The target is intraflagellar transport protein 80 homolog: MLRSTLAQQGTPVYSVAWGPDSEKVLYTSGKQLIIKPLQPNAKVLQWKAHDGVILKVDWNSVNDLILSAGEDCKYKVWDSYGRLLYSSQPHEYPVTSVAWALDGELFAVGS

The starting binder is a nanobody, numbered sequentially like the target: QVQLQESGGGLVQAGGSLRLSCAASGTIFSSATPGWYRQAPGKERELVAGITGTGRTNYADSVKGRFTISRDNAKNTVYLQMNSLKPEDTAVYYCAVRVFIGGSGRPFSTYWGQGTQVTVSS

Predicted structure:
Amino acid sequence: MLRSTLAQQGTPVYSVAWGPDSEKVLYTSGKQLIIKPLQPNAKVLQWKAHDGVILKVDWNSVNDLILSAGEDCKYKVWDSYGRLLYSSQPHEYPVTSVAWALDGELFAVGS
Amino acid sequence: QVQLQESGGGLVQAGGSLRLSCAASGTIFSSATPGWYRQAPGKERELVAGITGTGRTNYADSVKGRFTISRDNAKNTVYLQMNSLKPEDTAVYYCAVRVFIGGSGRPFSTYWGQGTQVTVSS
Repeated sequence: MLRSTLAQQGTPVYSVAWGPDSEKVLYTSGKQLIIKPLQPNAKVLQWKAHDGVILKVDWNSVNDLILSAGEDCKYKVWDSYGRLLYSSQPHEYPVTSVAWALDGELFAVGS
Repeated sequence: QVQLQESGGGLVQAGGSLRLSCAASGTIFSSATPGWYRQAPGKERELVAGITGTGRTNYADSVKGRFTISRDNAKNTVYLQMNSLKPEDTAVYYCAVRVFIGGSGRPFSTYWGQGTQVTVSS
């Protein structure tokens, strides 16, 4: 059945994504990204990903890469260990939407 | 500027074992999707084994149960353990690494090693 609630420690969660095999959950917390494994006692990974509030994430199960975007007007790409692979130049406005194509070969960005 | 160096090939008797290594430089290996390919004379290059960032593996049917792919992210290295080798495994084996290079239009590039010869004698 279902799932634990990711709320909430007083910081809203704006976006969530499942990791591959549905064994981990990625979610936003202000400027931070958090990867929480469903297994009890597994280590939670948390890091500051943006210089502004993070608005959208997507985690593609084919390429195992994470997109994030937010109010710092950037999108970024991370590996599943939270290491930065790409940081866009700032857009004119906040980046509000990111999505991988299903096969993980392309992605789209919107604001 | 991504460089791949294969090693571990050579001549081995049928039934023997070899372990291939591919060390990557100039990229963050953990974000890559490495794989091993092979090409026998007069044949097309074929996928032998691949491993995803989450550690999921896939194998060609002809090598299942005999070959094992693994990765060591700390050393930026992917391995292919080849057991129970047969003469039909004779080929040049290539490491390939798929790397995110940026941009939504063409975000990935594939880099190839120069290959290492594996020869299995009967």

All structures and outcomes here are computed predictions, and none has been tested by experiment.

## Round 1: Ser30, Arg98 and Phe100

Ser30Lys in CDR1, with Arg98Lys and Phe100Ile in CDR3, may render the binder more potent than the starting design. Lys30 gives up serine's hydrogen bonds to target Asp79 and Arg83 and its packing on Tyr81. Lys98 preserves the salt bridge to target Glu105. Where Phe100 lay against target Leu65, Val77, Tyr86, Trp100 and Phe107, the smaller Ile100 meets Val77 and Leu85. Branched aliphatic side chains pack well together, but no single mutation can be credited. All three enter the working design.

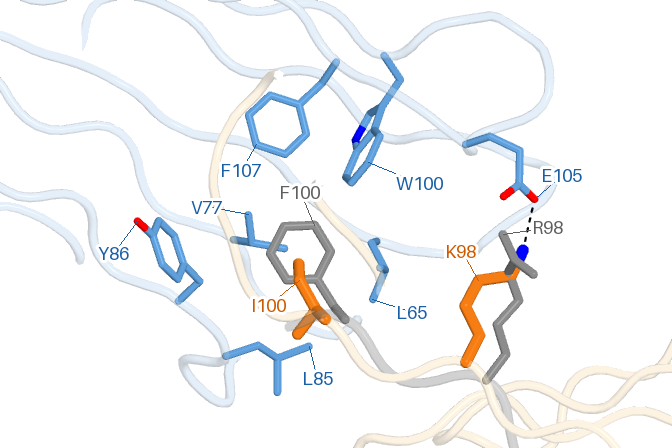
Phe100Ile and Arg98Lys near target Val77, Leu85, Trp100 and Glu105, with old side chains gray, new ones orange and target residues blue. These views use one predicted model apiece and draw its polar contacts as dashes; some don't hold up in repeat predictions, and the text doesn't count them.

## Round 2: Lys98

The reversion Lys98Arg appears highly detrimental to predicted binding. Lys98 pairs with target Glu105, whereas the arginine variant finds no reliable binding position. Arginine made the same salt bridge in the starting design, so its larger head group may fit poorly only alongside the other new residues. Lysine stays.

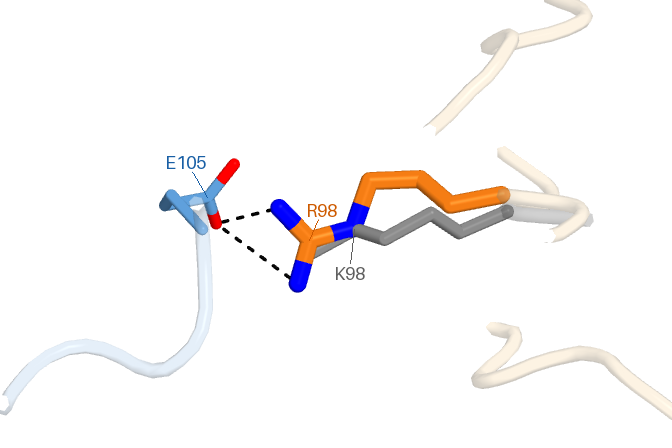
Lys98Arg beside target Glu105.

## Round 3: Lys30 and Pro34

Should Lys30Ser and Pro34Ala be adopted in CDR1, the target is expected to be held more tightly. The restored serine only grazes target Arg83, as lysine did, and neither residue at binder position 34 makes a lasting contact. Contacts therefore leave the gain unexplained, though removing a positive charge near arginine or freeing the backbone from proline could help. Both mutations are kept.

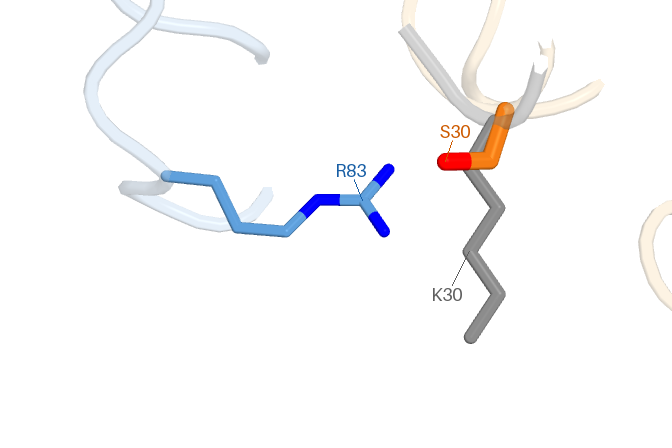
Lys30Ser beside target Arg83.

## Round 4: Arg56 and Phe108

The variant with Arg56Tyr in CDR2 and Phe108Gln in CDR3 shows far poorer predicted binding. In the working design, Arg56 rests on target Pro20 and pairs with Asp21, while Phe108 packs against target Leu65, Trp100 and Glu105. The variant cannot be placed with confidence. It loses a charge pair and puts a polar amide at a largely hydrophobic patch, and either could be responsible. Neither mutation is kept.

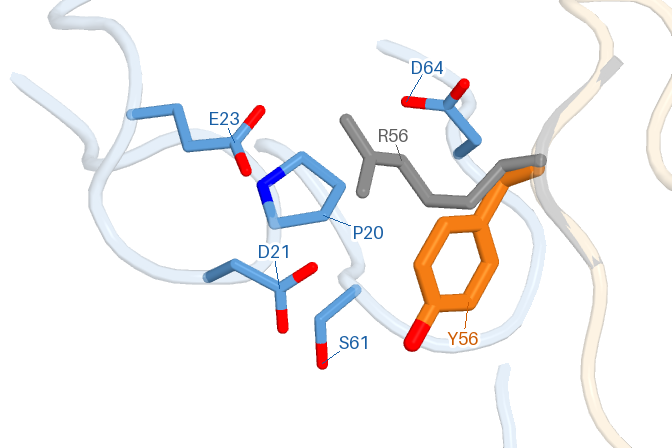
Arg56Tyr laid onto the earlier pose, near target Pro20, Asp21 and Asp64.

## Round 5: Arg56

With Arg56Leu, the modelled complex seems about as tightly bound as the working design. Leucine forfeits the salt bridge to target Asp21 but packs against Pro20 and Asp64, while binder Ser31 loses its contact with target Leu85. The charge pair thus looks dispensable, perhaps because water competes for it. Without a gain, arginine remains.

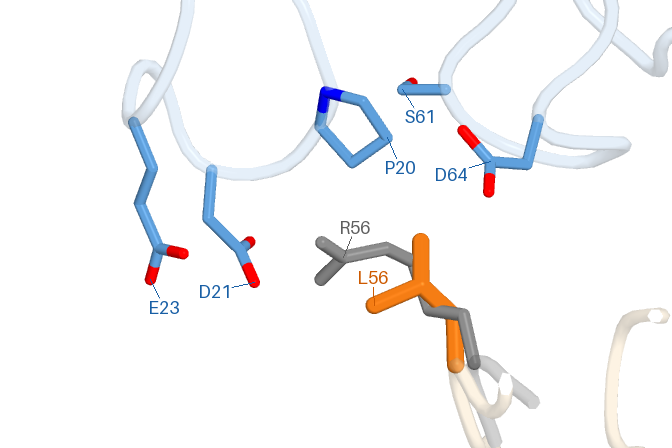
Arg56Leu near target Pro20, Asp21 and Asp64.

## Round 6: Arg56 and Phe108

Arg56Phe with Phe108His may render the binder far less potent, and the pair is set aside. No credible pose emerges to replace their former contacts. Since leucine can stand in for Arg56, suspicion falls on the smaller, more polar histidine facing target Leu65 and Trp100. However, both rounds that alter Phe108 also put a ring at binder position 56, so the causes remain entangled.

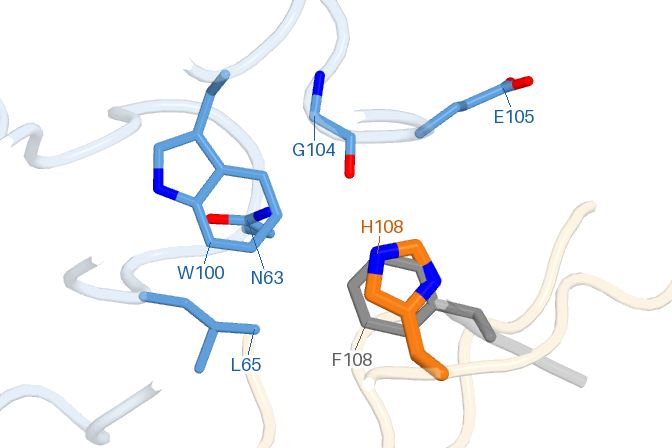
Phe108His near target Leu65, Trp100 and Glu105.

## Round 7: Ser104

Ser104Glu in CDR3 appears inconsequential for predicted binding. Glutamate loses serine's packing against target Phe107 but retains the hydrogen bond to Tyr75. That bond uses the binder's backbone, which may explain why so different a side chain is tolerated. The working design keeps serine.

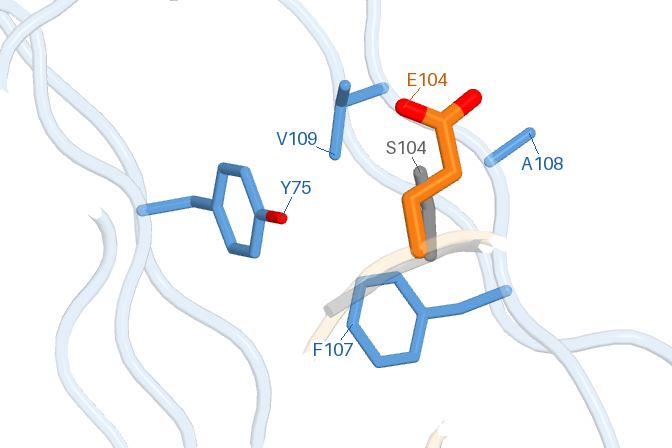
Ser104Glu near target Tyr75 and Phe107.

## Round 8: Ser31

Should Ser31Thr be adopted in CDR1, the target is predicted to be held more tightly. Serine packs against target Leu85 alone, whereas threonine also reaches Arg83. Its extra methyl group plausibly fills space between the leucine and the arginine's hydrocarbon stem. Although binder Thr52 loses its packing on target Asp64, Thr31 joins the working design.

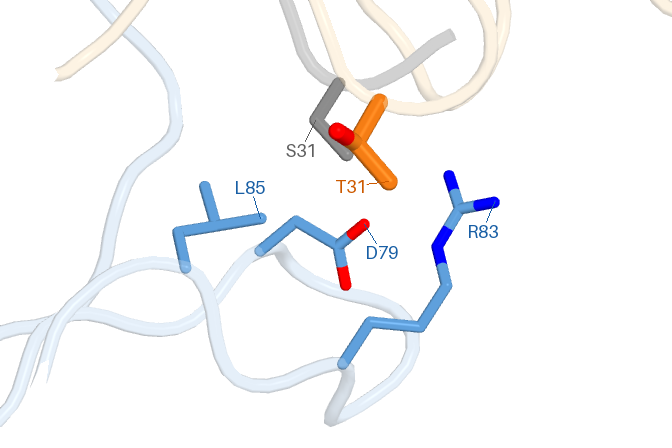
Ser31Thr near target Arg83 and Leu85.

## Round 9: Arg56

The Arg56Leu variant, now carrying Thr31, shows essentially unchanged predicted binding. Arginine's salt bridge to target Asp21 and packing on Pro20 and Asp64 give way to glancing contacts. Binder Gly53 and Thr54 lose hydrogen bonds to target Arg83 and Ser80, while binder Thr52 settles against target Asn63. CDR2 seems able to rearrange at little cost, and arginine stays.

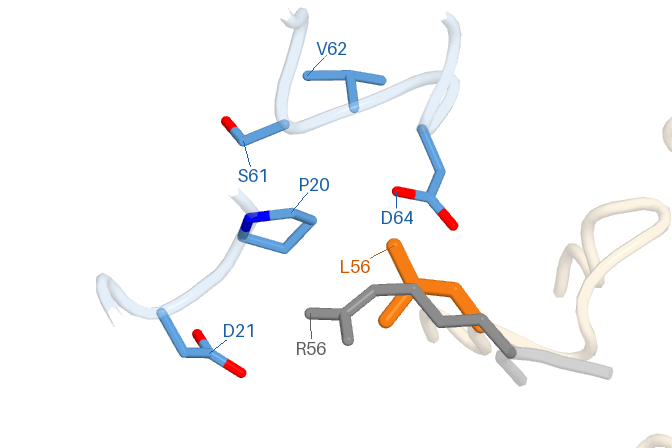
Arg56Leu near target Pro20, Asp21, Val62 and Asp64.

## Round 10: Gly53 and Gly102

With Gly53Tyr in CDR2 and Gly102Ala in CDR3, the modelled complex seems much more loosely bound. The backbone of Gly53 ordinarily hydrogen-bonds to target Arg83, and Gly102 skims target Tyr86 and Phe107. The variant has no dependable pose. Glycine permits close approaches and unusual backbone angles, so either new side chain could be disruptive. Both glycines remain.

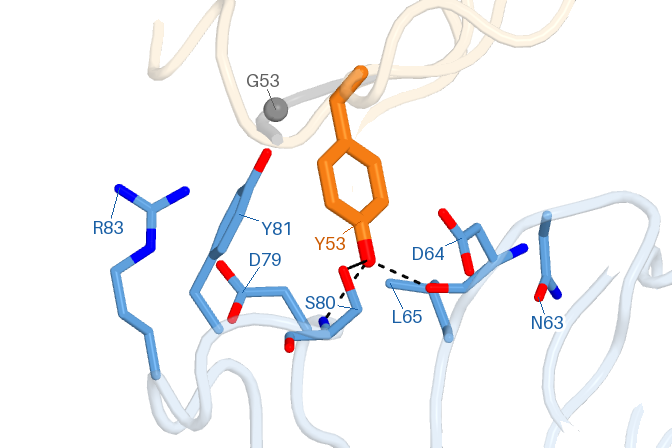
Gly53Tyr near target Asp64, Asp79 and Arg83.

## Round 11: Thr52

Thr52Pro in CDR2 may render the binder less potent than the working design. Threonine only brushes target Asn63 and Asp64, and proline still brushes Asn63. The larger changes fall on its neighbours: Gly53 and Thr54 lose their hydrogen bonds to target Arg83 and Ser80, and Arg56 leaves target Asp64. Those bonds also vanish in round 9 without evident penalty, so proline's constraint on the loop may be the greater problem. Threonine is retained.

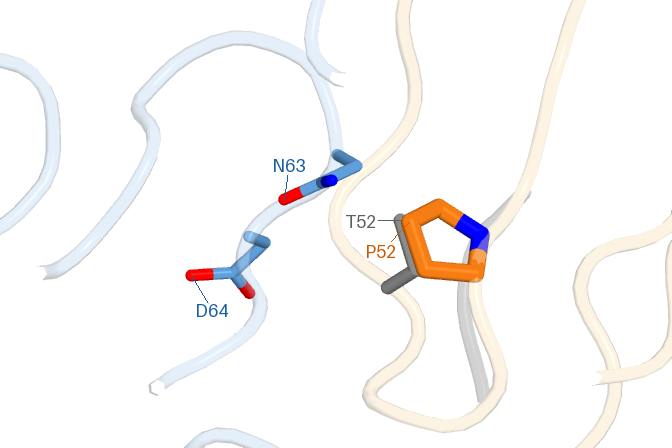
Thr52Pro near target Asn63 and Asp64.

## Round 12: Gly103

Gly103Tyr in CDR3 appears beneficial to predicted binding and is carried forward. The tyrosine itself makes only light contact with target Tyr75 and Phe107, residues that glycine already skimmed along with Tyr86. Around it, however, the backbone of binder Gly102 gains a hydrogen bond to target Tyr75, and binder Ser104 forms a backbone-to-backbone bond with target Phe107. Binder Arg56 also adds a salt bridge to target Asp64. Replacing a flexible glycine may steady the loop in a shape suited to these target strands.

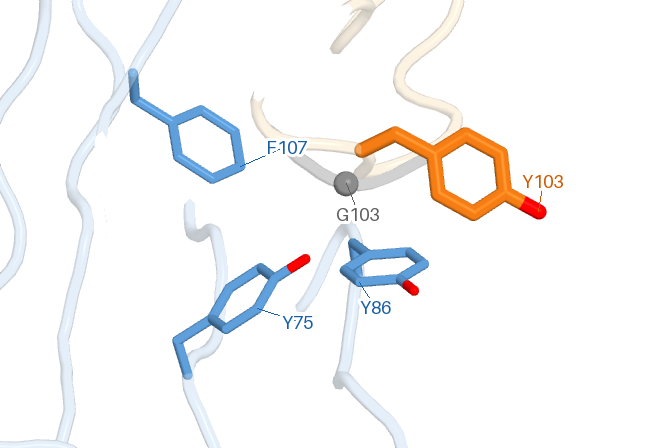
Gly103Tyr near target Tyr75, Tyr86 and Phe107.

## Round 13: Arg56 and Gly102

Should Arg56His and Gly102Thr be adopted, the target is expected to be held far more weakly. The variant yields no convincing pose. A mostly neutral histidine is a poor substitute for arginine's salt bridges to target Asp21 and Asp64, and a branched threonine could disturb Gly102's backbone bond to target Tyr75. Their effects cannot be separated, and neither is kept.

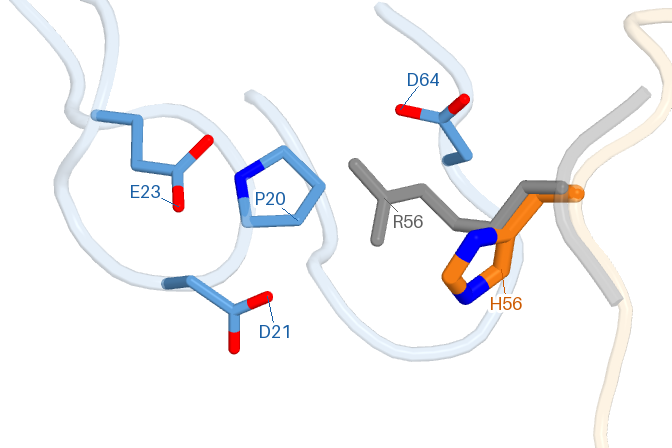
Arg56His near target Pro20, Asp21 and Asp64.

## Round 14: Thr52, Arg56 and Val99

The variant combining Thr52Pro, Arg56Leu and Val99Ile shows much poorer predicted binding and is discarded. Its placement on the target is uncertain. Val99, in CDR3, has no persistent contact to lose, while leucine removes the salt bridges to target Asp21 and Asp64. Proline, already unfavorable alone, is the likeliest contributor.

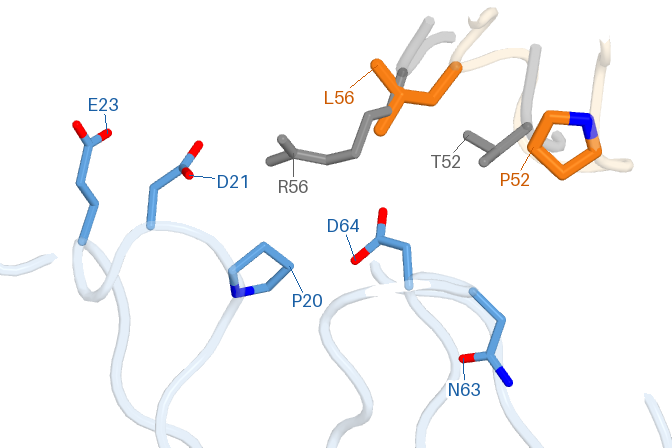
Arg56Leu and Thr52Pro near target Pro20, Asp21, Asn63 and Asp64.

## Round 15: Thr52 and Arg56

With just Thr52Pro and Arg56Leu, the modelled complex seems far more loosely bound than the working design. Neither new residue stays in touch with the target. Binder Gly53 loses its bond to target Arg83, and binder Thr54 parts from target Asp79 and Ser80. CDR2 appears to disengage, so the preceding loss does not require Ile99. The working design stands.

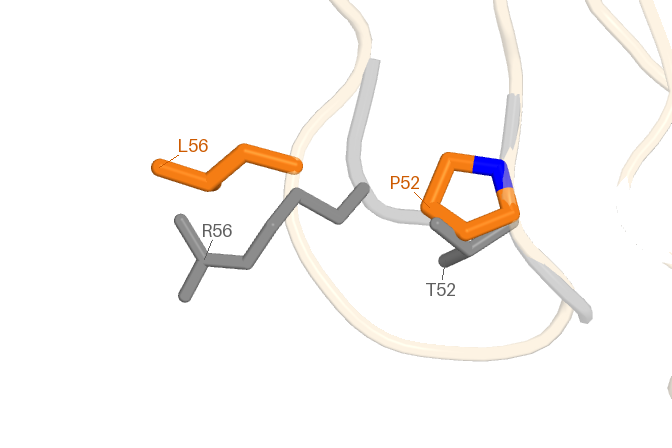
Arg56Leu and Thr52Pro, with the old binder laid onto the new pose and no target residue close enough to draw.

## Round 16: Thr31 and Gly102

Thr31Leu with Gly102Val may render the binder much less potent, and neither is adopted. No trustworthy pose is found. Leucine could be too large for threonine's place against target Arg83 and Leu85, and valine could distort the backbone that bonds to target Tyr75. Every replacement of Gly102 has accompanied a large predicted loss, though always with a second mutation.

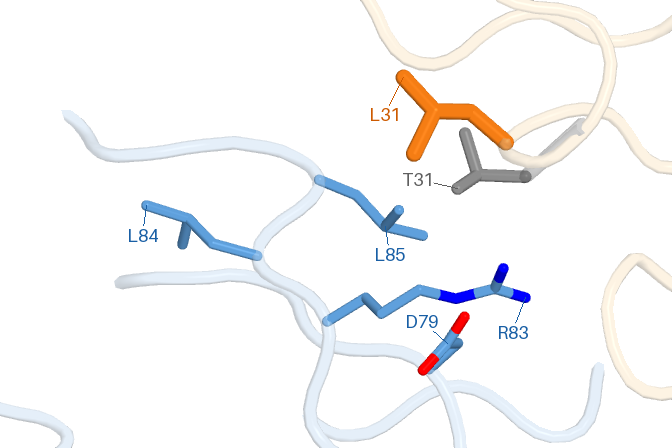
Thr31Leu laid onto the earlier pose, near target Arg83 and Leu85.

## Round 17: Arg56

Arg56Leu alone, now alongside Tyr103, appears inconsequential for predicted binding. Leucine gives up both salt bridges yet still packs against target Pro20 and Asp64. Hydrogen bonds also lapse between binder Thr54 and target Ser80, and between binder Ser104 and target Phe107. Charge again looks optional here, and the neutral result points to Pro52 as the trigger in round 15. Arginine is retained.

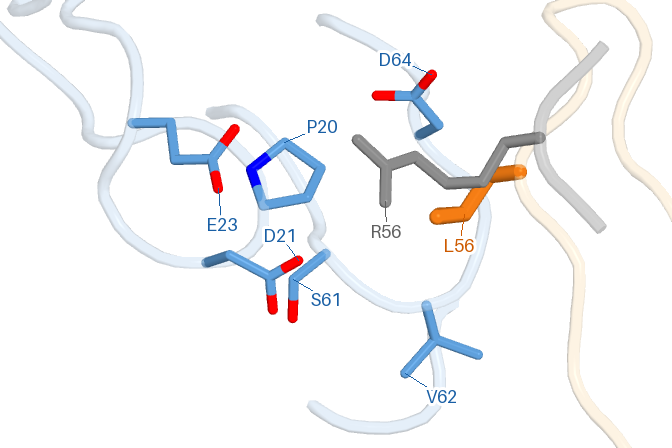
Arg56Leu near target Pro20, Asp21 and Asp64.

## Round 18: Arg56 and Val99

Should Arg56Leu and Val99Ile be adopted together, the target is predicted to be held about equally tightly. Leucine again keeps the packing on target Pro20 and Asp64 without the salt bridges, and binder Thr54 loses its bond to target Ser80. Ile99, like valine, makes no regular target contact, which fits its apparent lack of effect. Neither is carried forward.

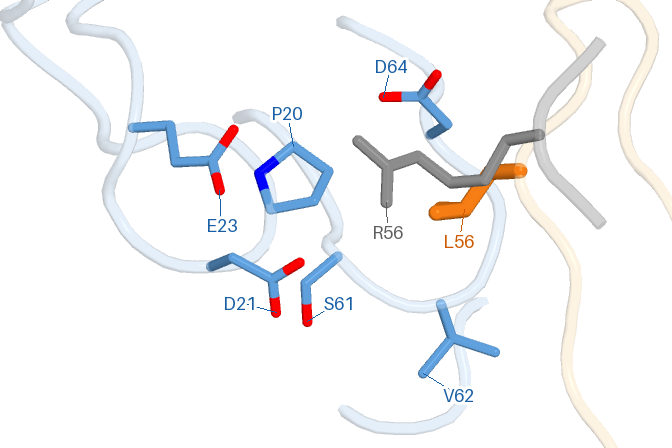
Arg56Leu near target Pro20, Asp21, Val62 and Asp64.

## Round 19: Thr31 and Pro107

The variant with Thr31Tyr in CDR1 and Pro107Tyr in CDR3 shows far poorer predicted binding and is not kept. Thr31 fits against target Arg83 and Leu85, and binder Pro107 against target Glu105, Leu106 and Phe107. With tyrosines at both positions, no well-defined complex is obtained. Either ring could crowd its site, and losing proline may also loosen CDR3.

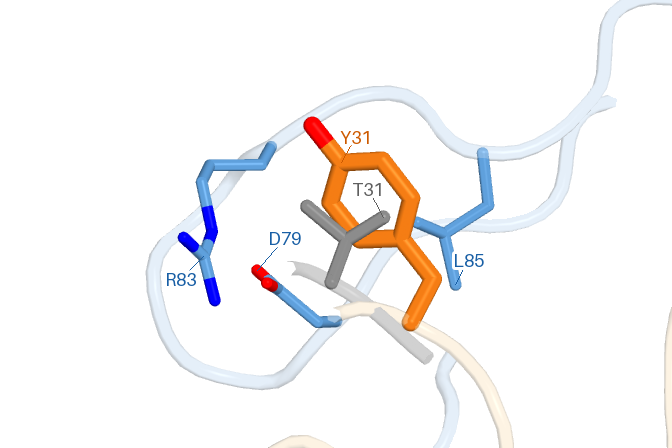
Thr31Tyr near target Asp79, Arg83 and Leu85.

## The final design

The best design is that of round 12, which differs from the start by Ser31Thr, Pro34Ala, Arg98Lys, Phe100Ile and Gly103Tyr. It is predicted to bind far better than the starting nanobody, with moderate confidence in the modelled interface.

Its sequence is: QVQLQESGGGLVQAGGSLRLSCAASGTIFSTATAGWYRQAPGKERELVAGITGTGRTNYADSVKGRFTISRDNAKNTVYLQMNSLKPEDTAVYYCAVKVIIGYSGRPFSTYWGQGTQVTVSS

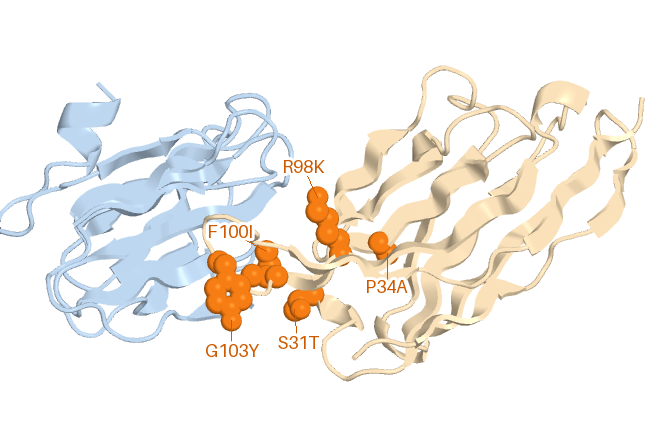
The final complex, with the target pale blue, the binder pale orange and the side chains that differ from the start as orange spheres.

## What the target wants

The predictions favor a CDR3 that covers the target's hydrophobic residues with closely fitting side chains. Binder Ile100 meets target Val77 and Leu85, binder Pro107 lies on target Leu106 and Phe107, and binder Phe108 packs against target Leu65 and Trp100. Beside this patch, target Glu105 is best paired with lysine at binder position 98. Tyr103 seems to support the backbone bonds from binder Gly102 and Ser104 to target Tyr75 and Phe107.

In CDR1, the predictions favor a small branched threonine at position 31, against target Arg83 and Leu85. In CDR2, Gly53 and Thr54 supply hydrogen bonds to the target loop spanning Ser80 to Arg83, and position 56 accepts arginine or leucine against target Pro20 and Asp64.

The clearest things to avoid are proline at binder position 52 and, in this setting, arginine at 98. Replacing Gly53, Gly102 or Pro107, enlarging Thr31, placing a ring at 56 or making 108 polar also looks risky, although each was tried only together with another mutation.